Interviewer: The target is a DUF3791 domain-containing protein from uncultured Duncaniella sp.; the sequence may be one domain of it.
Target sequence: MKEEIDPHTGEKWIELSKEEIKMGFLALCVEALAEIEGCDYTDMFNRMEAADITEGYILKHYEPIHTQSWENVIKELKELLAKRESK
Starting binder, an antibody Fv with VH (H:) and VL (L:), each numbered sequentially: VH: QVQLVQSGAEVRKPGASTKVSCKASGYTFTSHLMHWVRQAPGQGLEWMGIIDPYDGSTTYAQKLQGRVTMTRDTSTSTVYMELSSLRSEDTAVYYCARLVVGPIPGGDYKDYWGQGTLVTVSS VL: QSVLTQPSSVSGTPGQRVTISCSGSSSDIGHFFANWYQQLPGTAPKLLIYGNRYRPSGVPDRFSGSKSGTSASLAISGLQSEDEADYYCAAFDFSLERMVFGGGTKLTVL

The predicted pose of the binder on its target:
């Protein structure tokens, strides 16, 4: 959320350890989709980056996503990736 | 060269408290969570909790809630783990550790462990 | 008992491939990365596998990890006598910010 961030970013670093946890959750999602799609982690990360799923979806909505059913999270991400890559 | 150096071995009586220190060097202290893990003699690893050195926030293992307190001093890059109301089953080697939690792009994929601190609880 | 279940012991002979299992639930392994640690006698644990299947620099490629559903597995191919150690799986719950270790597996090299 850009309006919550001072441009000098001292407040961004206040979330560094929380950011570490968010990055770990993002990585978990990438790995799960990589396993489903049968590709390596880096390939899946690049595909999800290109589809704006990493920052634009997973990190943006981290709070409501990370506590949902894992099955629902993975289902939604798989559908979103397929939808955004078909354009 | 990341290094975690812990305080020395301790002997305590039941009902007392112990406070183990862990001094970090070689990285930005406030940028990484610090875990505490203990291991009783002949037993497995038991996760005790984490502290975020940036703001001092903590999450403790449910089994230890109410007996464990983790703090840090950013001026000395040191974390502390205090365990109160000690029992004989608290006899263990106590480790601080900076652990890898996932394959983050561009990250350092190596964990770092302190040398361990033996705390013996005996009457 | 541990939330992550491992066999208490596994054995093999030099040159063989052995596997060590780690069973959890969808709230443990299905929602977490599985890490594996090696612990030689009298030493701190050492990260062997992170993120289900990735090796830190310096870990031989005869160590491999995998995850399927709520189970993780460590495989050691080309077994060597120095592989005799205790092995732990672990998982970190990113929503609760908590970690759990398996009970550990003693690997004996015959």
Every structure here is computed, and so is every binding outcome, which rests on scores of those predicted interfaces and not on measurement.
The first variant is H:P103V + L:F94I. Does it make the binder–target association less stable?

Designer: Yes, the association is predicted to become much less stable, so the start remains the running best. In the start, H:Pro103 in CDR-H3 rests against target Ala27, while L:Phe94 in CDR-L3 covers target Ile21, Gly24, Phe25 and Leu28. The variant's predicted placement is too uncertain to read new contacts from. Isoleucine is greasy but lacks the flat ring of phenylalanine, which may matter on this patch, though the pair can't be separated.

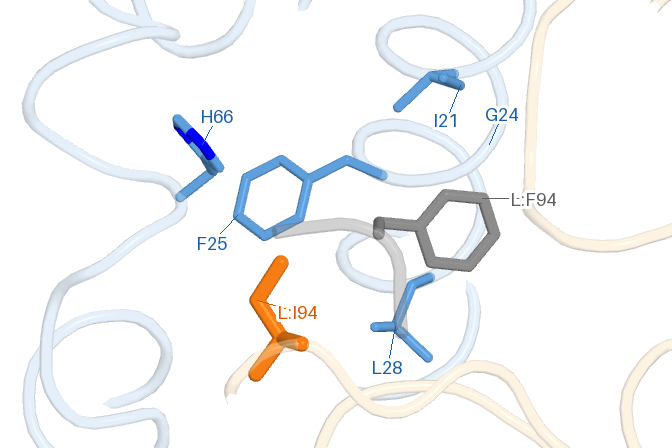
L:F94I laid onto the earlier design's pose, with target Ile21, Gly24, Phe25, Leu28 and His66 in blue, the old side chain in gray and the new one in orange. Throughout, dashed lines are the polar contacts of just the one model drawn; the text goes by what most predictions agree on, which may be fewer bonds.

Interviewer: Next is H:V101I, a single substitution in CDR-H3. Verdict?

Designer: Beneficial, by prediction, and H:Ile101 is carried forward in the new running best. H:Val101 has no steady contact with the target; H:Ile101 lies against target Glu20 and Ile21. The extra carbon probably helps it reach that surface. Elsewhere, H:Ile104 gains contact with target Gly24, and the backbone of L:Phe94 gains a hydrogen bond to target His66.

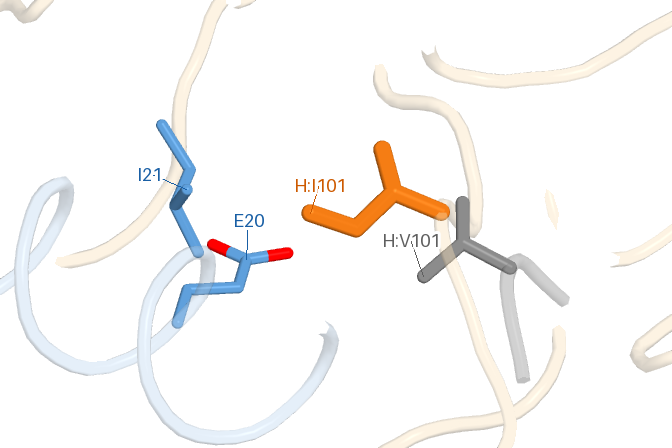
H:V101I beside target Glu20 and Ile21.

Interviewer: Now H:S57D + H:P105F, one substitution in CDR-H2 and one in CDR-H3. Give a verdict: tighter, looser, or same binding?

Designer: Looser, by a wide margin in the predictions, so the running best stands. Neither H:Ser57 nor H:Pro105 has a steady target contact beforehand, so no obvious partner is being lost. The new pose is too uncertain to show what H:Asp57 or H:Phe105 does. The contacts don't explain the drop, and the pair leaves the responsibility open.

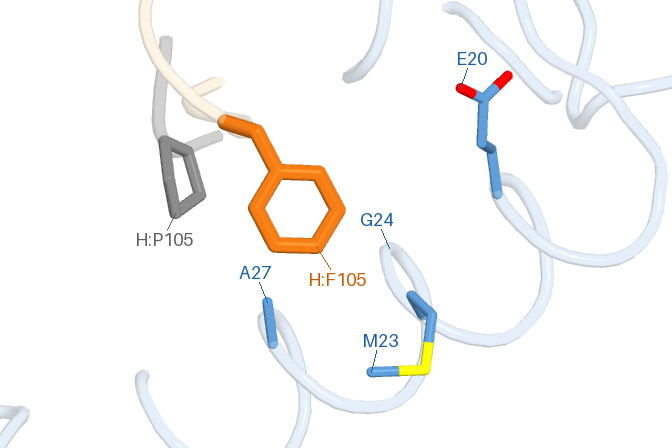
H:P105F with target Glu20, Met23, Gly24 and Ala27.

Interviewer: True or false: compared with the running best, H:L99R + L:H31S changes binding to the target very little?

Designer: False; binding is predicted to deteriorate badly, and the running best is unchanged. H:Leu99 in CDR-H3 makes only a light contact with target Glu20. L:His31 in CDR-L1 does more, lying against target Leu28 and Trp70. The variant has no dependable pose. Serine is small and has no ring to set against tryptophan, which may contribute, but the arginine could be equally to blame.

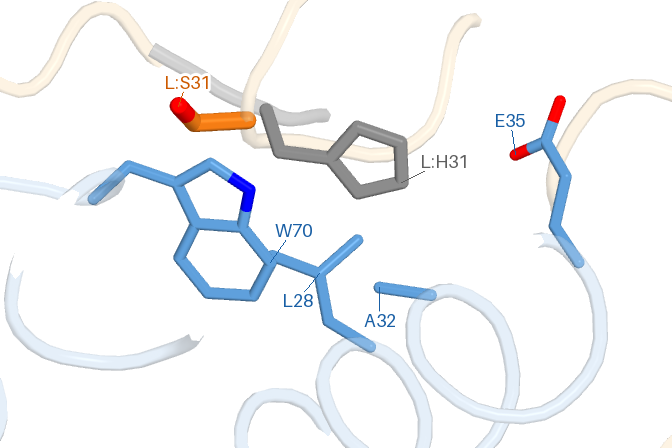
L:H31S laid onto the earlier design's pose, with target Leu28, Ala32, Glu35 and Trp70.

Interviewer: Then H:Y54D + H:I101M, in CDR-H2 and CDR-H3. Does this make the association less stable?

Designer: Yes, it is predicted to become less stable, and the variant is dropped. H:Tyr54 has no steady contact in the running best, and H:Asp54 only grazes target Ser17 and Lys18. H:Ile101 rests on target Glu20 and Ile21, whereas H:Met101 keeps just a faint touch on Ile21. A salt bridge from L:Glu97 to target Lys18 also disappears. Losing contact at position 101 plausibly hurts, but the two substitutions aren't isolated.

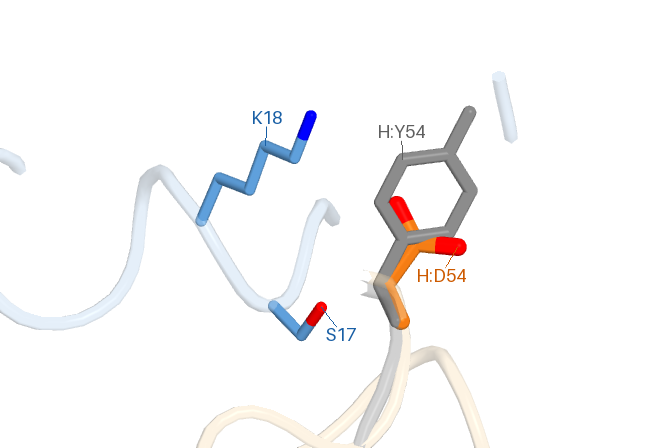
H:Y54D, with the old binder laid onto the new pose, near target Ser17 and Lys18.

Interviewer: L:F32P + L:F33G changes two neighbours in CDR-L1. Verdict?

Designer: Detrimental, according to the predictions; the running best stays. L:Phe32 only brushes target Leu28, and L:Pro32 instead sits against target Trp70. L:Phe33 covers target Ala27, Leu28 and Glu31, while L:Gly33 retains a slight touch on Leu28. The pose shifts: H:Pro103 gains Ala27 and Leu28, but H:Ile101 loses Glu20, H:Ile104 loses Gly24 and L:His31 loses Leu28. Glycine has no side chain to replace the lost ring, a likely part of the cost.

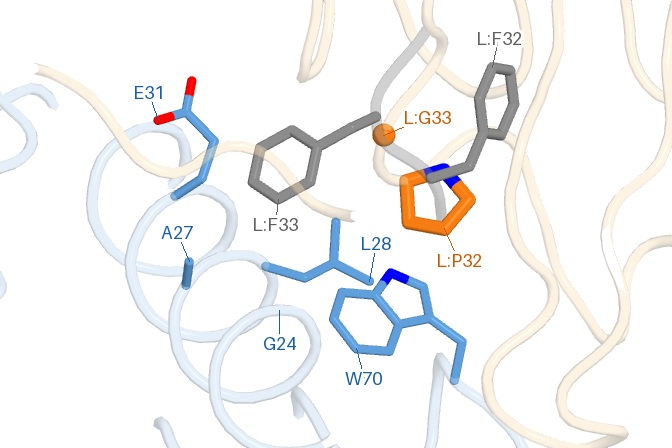
L:F32P + L:F33G with target Gly24, Ala27, Leu28, Glu31 and Trp70.

Interviewer: H:H32K + L:G30D puts a charged residue in CDR-H1 and another in CDR-L1. Tighter, looser, or same?

Designer: Tighter, by prediction, and both substitutions join the running best. The contacts themselves change little. H:His32 lightly touches target Glu20; H:Lys32 touches Glu20 and Ser17 just as lightly. L:Gly30 and L:Asp30 both make slight contact with target Trp70. A positive lysine near a negative glutamate is a reasonable partial explanation, but the pair shares any credit.

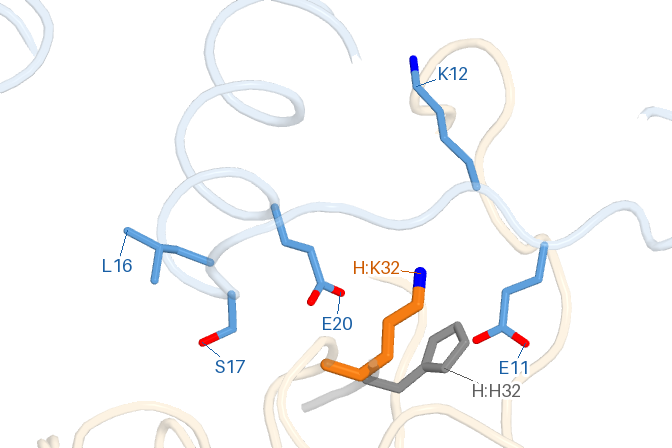
H:H32K with target Glu11, Lys12, Leu16, Ser17 and Glu20.

Interviewer: True or false: H:Y54F, in CDR-H2, changes binding very little compared with the running best?

Designer: True; predicted binding is about the same, and H:Tyr54 is retained. The tyrosine lies against target Leu16 here, while the phenylalanine makes only a glancing contact with target Ser17. The two side chains differ by one hydroxyl, so that group seems to carry little weight at this spot.

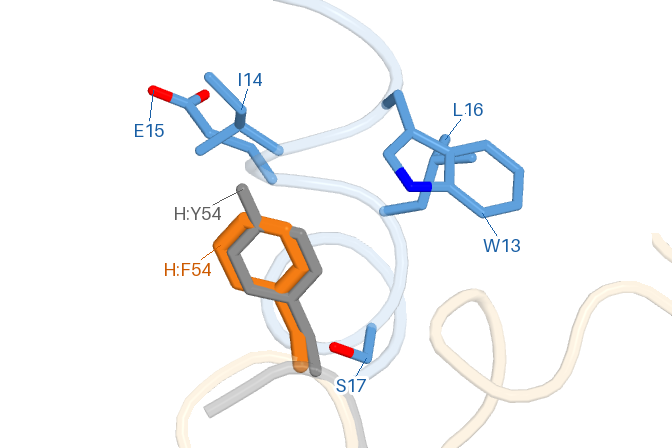
H:Y54F with target Trp13, Ile14, Glu15, Leu16 and Ser17.

Interviewer: H:L33I + L:F94Q touches CDR-H1 and CDR-L3. Is the association less stable?

Designer: Yes, much less stable in the predictions, so neither substitution is kept. H:Leu33 and H:Ile33 both sit on target Ser17 and Ile21, but the backbone hydrogen bond from position 33 to target Glu20 is lost. L:Gln94 holds on to target Phe25 and Leu28 while giving up Ile21, Gly24 and the backbone hydrogen bond to His66. Polar glutamine is probably a poor stand-in for phenylalanine on this greasy patch, though the pair is tested together.

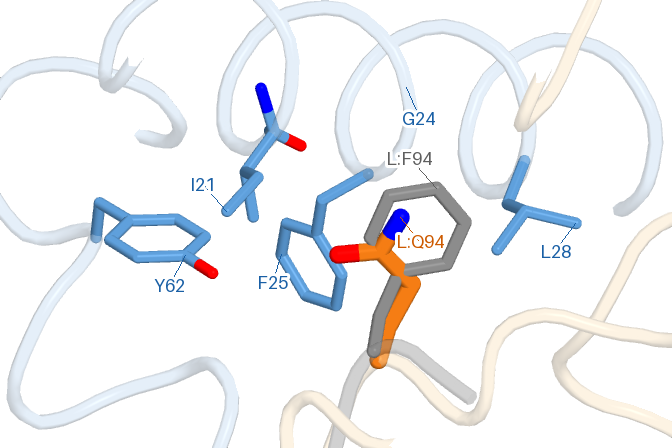
L:F94Q with target Ile21, Gly24, Phe25, Leu28 and Tyr62.

Interviewer: What about L:F33E + L:F92P, in CDR-L1 and CDR-L3? Verdict?

Designer: Detrimental, and strongly so by prediction; the running best holds. L:Phe33 covers target Ala27, Leu28 and Glu31, and L:Phe92 rests on target Ile21. No trustworthy pose emerges for the variant. A glutamate at position 33 would place negative charge near target Glu31, a plausible source of repulsion, but the loss of the second ring may matter too.

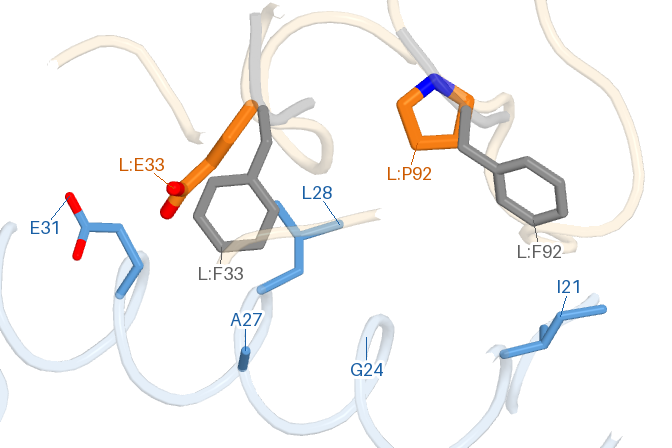
L:F33E + L:F92P laid onto the earlier design's pose, with target Ile21, Gly24, Ala27, Leu28 and Glu31.

Interviewer: H:Y27M + H:G106K, in CDR-H1 and CDR-H3: tighter, looser, or same?

Designer: About the same in the predictions, so the running best is left alone. Neither position has a steady target contact before or after. Elsewhere, H:Lys32 forms a salt bridge with target Glu20 and H:Pro105 gains contact with target Met23, yet no overall gain follows. That is a useful caution: an extra contact in a model doesn't guarantee a better predicted binder.

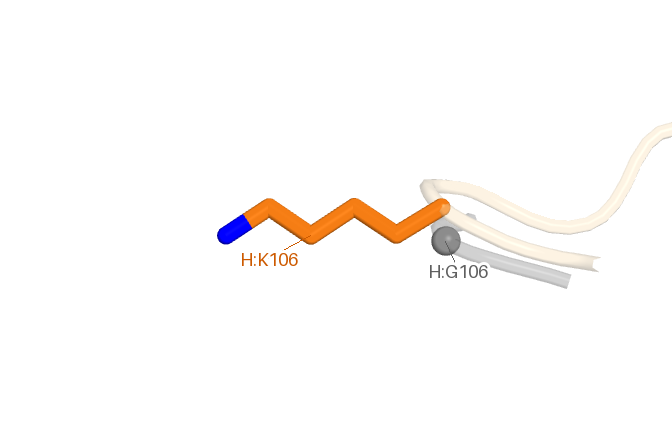
H:G106K, with the old binder laid onto the new pose and no target residue close enough to be drawn.

Interviewer: Staying at that position, true or false: H:G106L on its own changes binding very little?

Designer: False; binding is predicted to deteriorate, and H:Gly106 stays. The glycine has no steady contact, and the leucine only skims target Asp6 and Pro7. Meanwhile H:Ile104 loses target Met23. The bulkier side chain may disturb the loop for little return, but the contacts offer only a partial explanation.

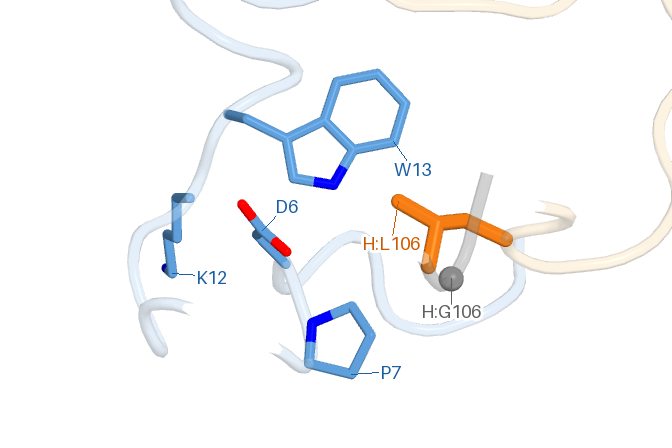
H:G106L with target Asp6, Pro7, Lys12 and Trp13.

Interviewer: L:N52L is a single substitution in CDR-L2. Does it make the association less stable?

Designer: Yes, it is predicted to be less stable, and L:Asn52 remains. The asparagine touches target Glu31 lightly; the leucine has no steady contact. The pose moves, with H:Pro105 gaining target Tyr41 and H:Ile104 losing target Glu20. A greasy side chain is probably less suited than a polar one beside an acidic residue.

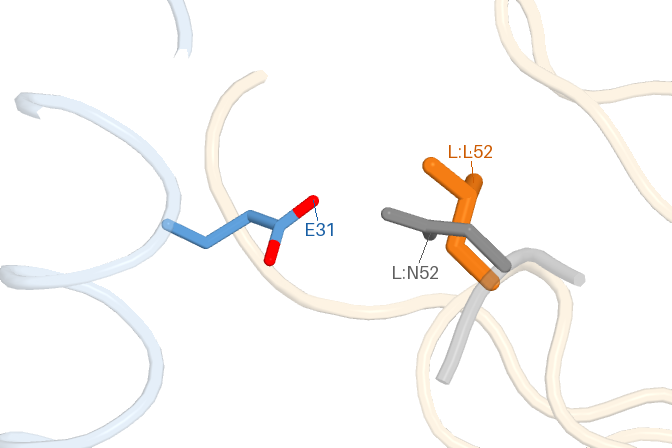
L:N52L with target Glu31.

Interviewer: H:P103I + L:F92Y changes both third loops. Verdict?

Designer: Detrimental, with a large predicted drop, so the running best survives. Locally this looks harmless: H:Ile103 rests on target Ala27 and Tyr41 where H:Pro103 only grazes Ala27, and L:Tyr92 keeps target Ile21. L:Glu97 even gains a hydrogen bond to target His66. Against that, H:Ile104 loses target Glu20 and Met23, and the L:Phe94 backbone loses its hydrogen bond to His66. Those losses don't clearly account for so large a fall.

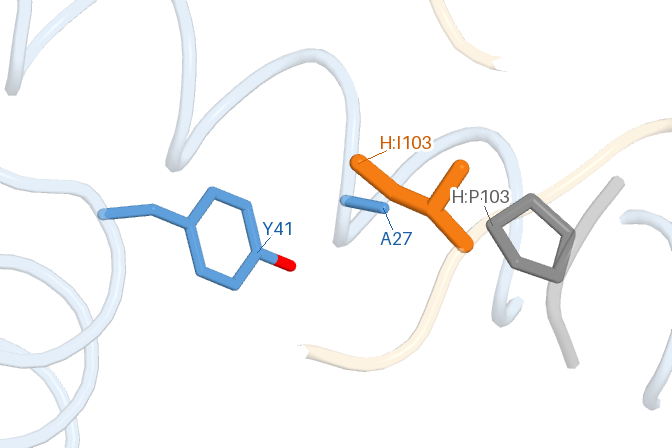
H:P103I with target Ala27 and Tyr41.

Interviewer: H:T28I + L:D30Y, in CDR-H1 and CDR-L1: tighter, looser, or same?

Designer: The same, near enough, in the predictions; the running best doesn't change. H:Thr28 gives up light touches on target Glu11 and Trp13, and H:Ile28 finds no steady partner. L:Tyr30 lies more fully against target Trp70 than L:Asp30 does. The aromatic contact may offset a loss elsewhere, but the pair can't show that.

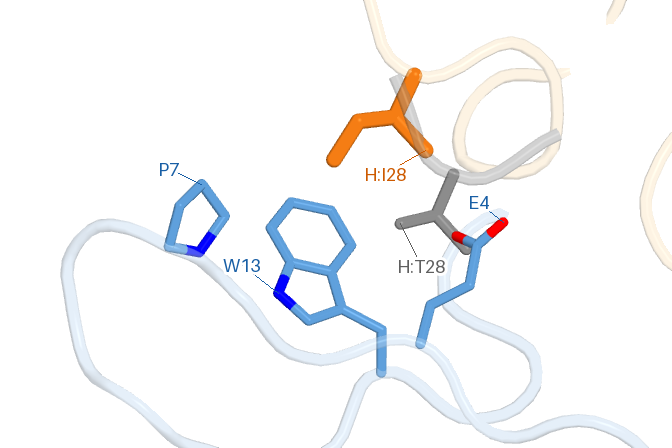
H:T28I with target Glu4, Pro7 and Trp13.

Interviewer: True or false: H:L33I + H:I104Q changes binding very little?

Designer: False; binding is predicted to deteriorate, and both original residues stay. H:Ile33 keeps the leucine's contacts with target Ser17 and Ile21, as well as the backbone hydrogen bond to Glu20. H:Gln104 keeps target Met23 but loses Glu20, which H:Ile104 also touches. Glutamine's polarity may suit methionine less well, but H:L33I isn't cleared by this result.

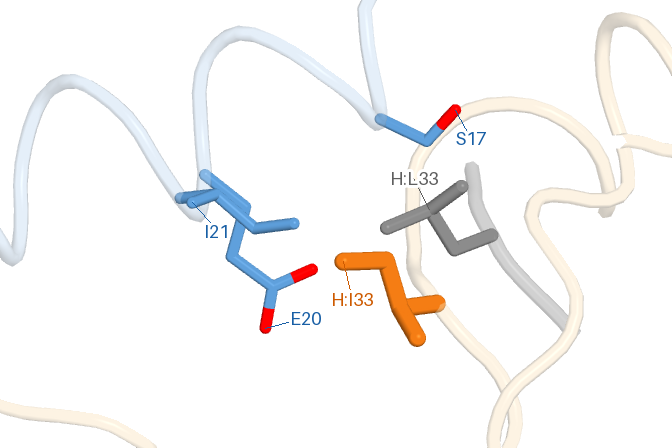
H:L33I with target Ser17, Glu20 and Ile21.

Interviewer: H:I104P + L:H31Y pairs CDR-H3 with CDR-L1. Does the association become less stable?

Designer: No, it is predicted to become more stable, and both substitutions enter the running best. H:Pro104 loses the isoleucine's contacts with target Glu20 and Met23. L:His31 rests on target Trp70, whereas L:Tyr31 spans Leu28, Glu31, Ala32 and Trp70 and adds a hydrogen bond to Glu35. The pose shifts as well. The larger aromatic side chain probably helps, although the proline's share is unknown.

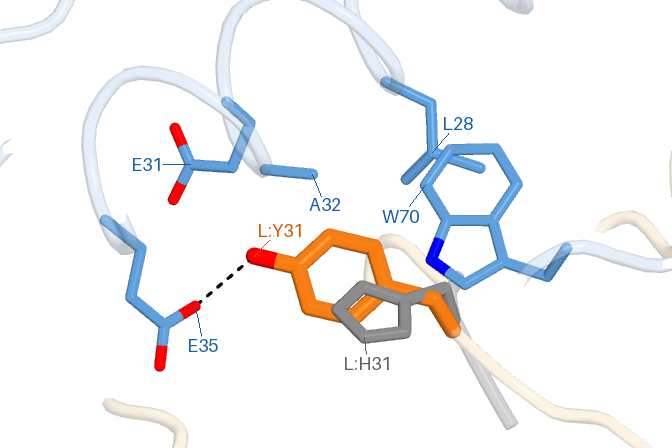
L:H31Y with target Leu28, Glu31, Ala32, Glu35 and Trp70.

Interviewer: And L:F33N, alone in CDR-L1. Verdict?

Designer: Detrimental, by prediction, and L:Phe33 stays. The phenylalanine covers target Ala27, Leu28 and Glu31; the asparagine reaches only Leu28, and L:Tyr31 loses its contact with Glu31. A smaller, polar side chain likely fills this greasy site less well.

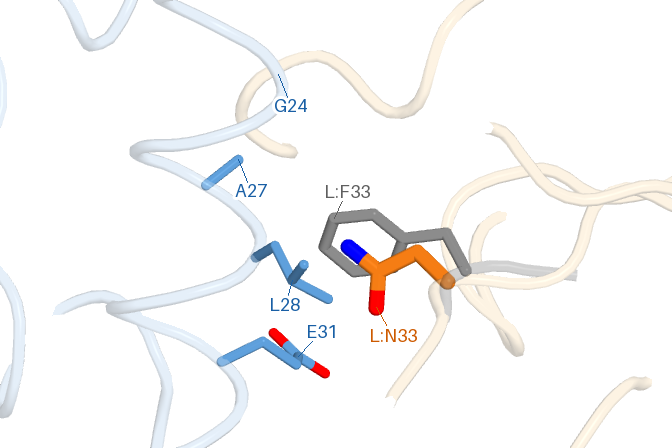
L:F33N with target Gly24, Ala27, Leu28 and Glu31.

Interviewer: Which design stands at the end?

Designer: The one carrying H:H32K, H:V101I, H:I104P, L:G30D and L:H31Y, predicted to bind far better than the start, with a confident modelled interface.
Best design, VH and VL: VH: QVQLVQSGAEVRKPGASTKVSCKASGYTFTSKLMHWVRQAPGQGLEWMGIIDPYDGSTTYAQKLQGRVTMTRDTSTSTVYMELSSLRSEDTAVYYCARLVIGPPPGGDYKDYWGQGTLVTVSS VL: QSVLTQPSSVSGTPGQRVTISCSGSSSDIDYFFANWYQQLPGTAPKLLIYGNRYRPSGVPDRFSGSKSGTSASLAISGLQSEDEADYYCAAFDFSLERMVFGGGTKLTVL

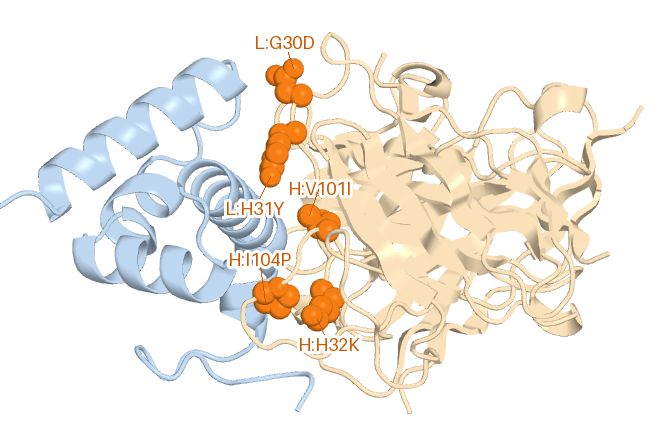
The whole final complex, target in pale blue and binder in pale orange, with the side chains that differ from the start as orange spheres.

Interviewer: So what does this target want from a binder?

Designer: The predictions favor aromatic light-chain residues over a mostly greasy helical surface. L:Phe33 has the clearest support: asparagine alone is worse there, and glycine and glutamate both fail in pairs. L:Phe94, over target Ile21, Gly24, Phe25 and Leu28, looks similar, but isoleucine and glutamine are tested only alongside other substitutions. L:Phe92 is also best left alone, since proline and even tyrosine appear in much weaker pairs. At L:31, tyrosine is favored, with the caveat that it arrives with H:I104P.

On the heavy chain, H:Ile101 earns its place alone by reaching Glu20 and Ile21. H:Leu33 supplies greasy contact and a backbone hydrogen bond to Glu20; isoleucine there appears only in losing pairs. Polar partners at the edges include L:Arg53, which forms a salt bridge with target Glu31, and L:Glu97, which hydrogen-bonds to Tyr62, though neither is varied.

What to avoid is leucine at H:106 or L:52, and shrinking or charging L:Phe33. Changes to H:Pro103 also look risky, though valine and isoleucine are tried only in pairs. H:Tyr54 tolerates phenylalanine, so effort is better spent elsewhere.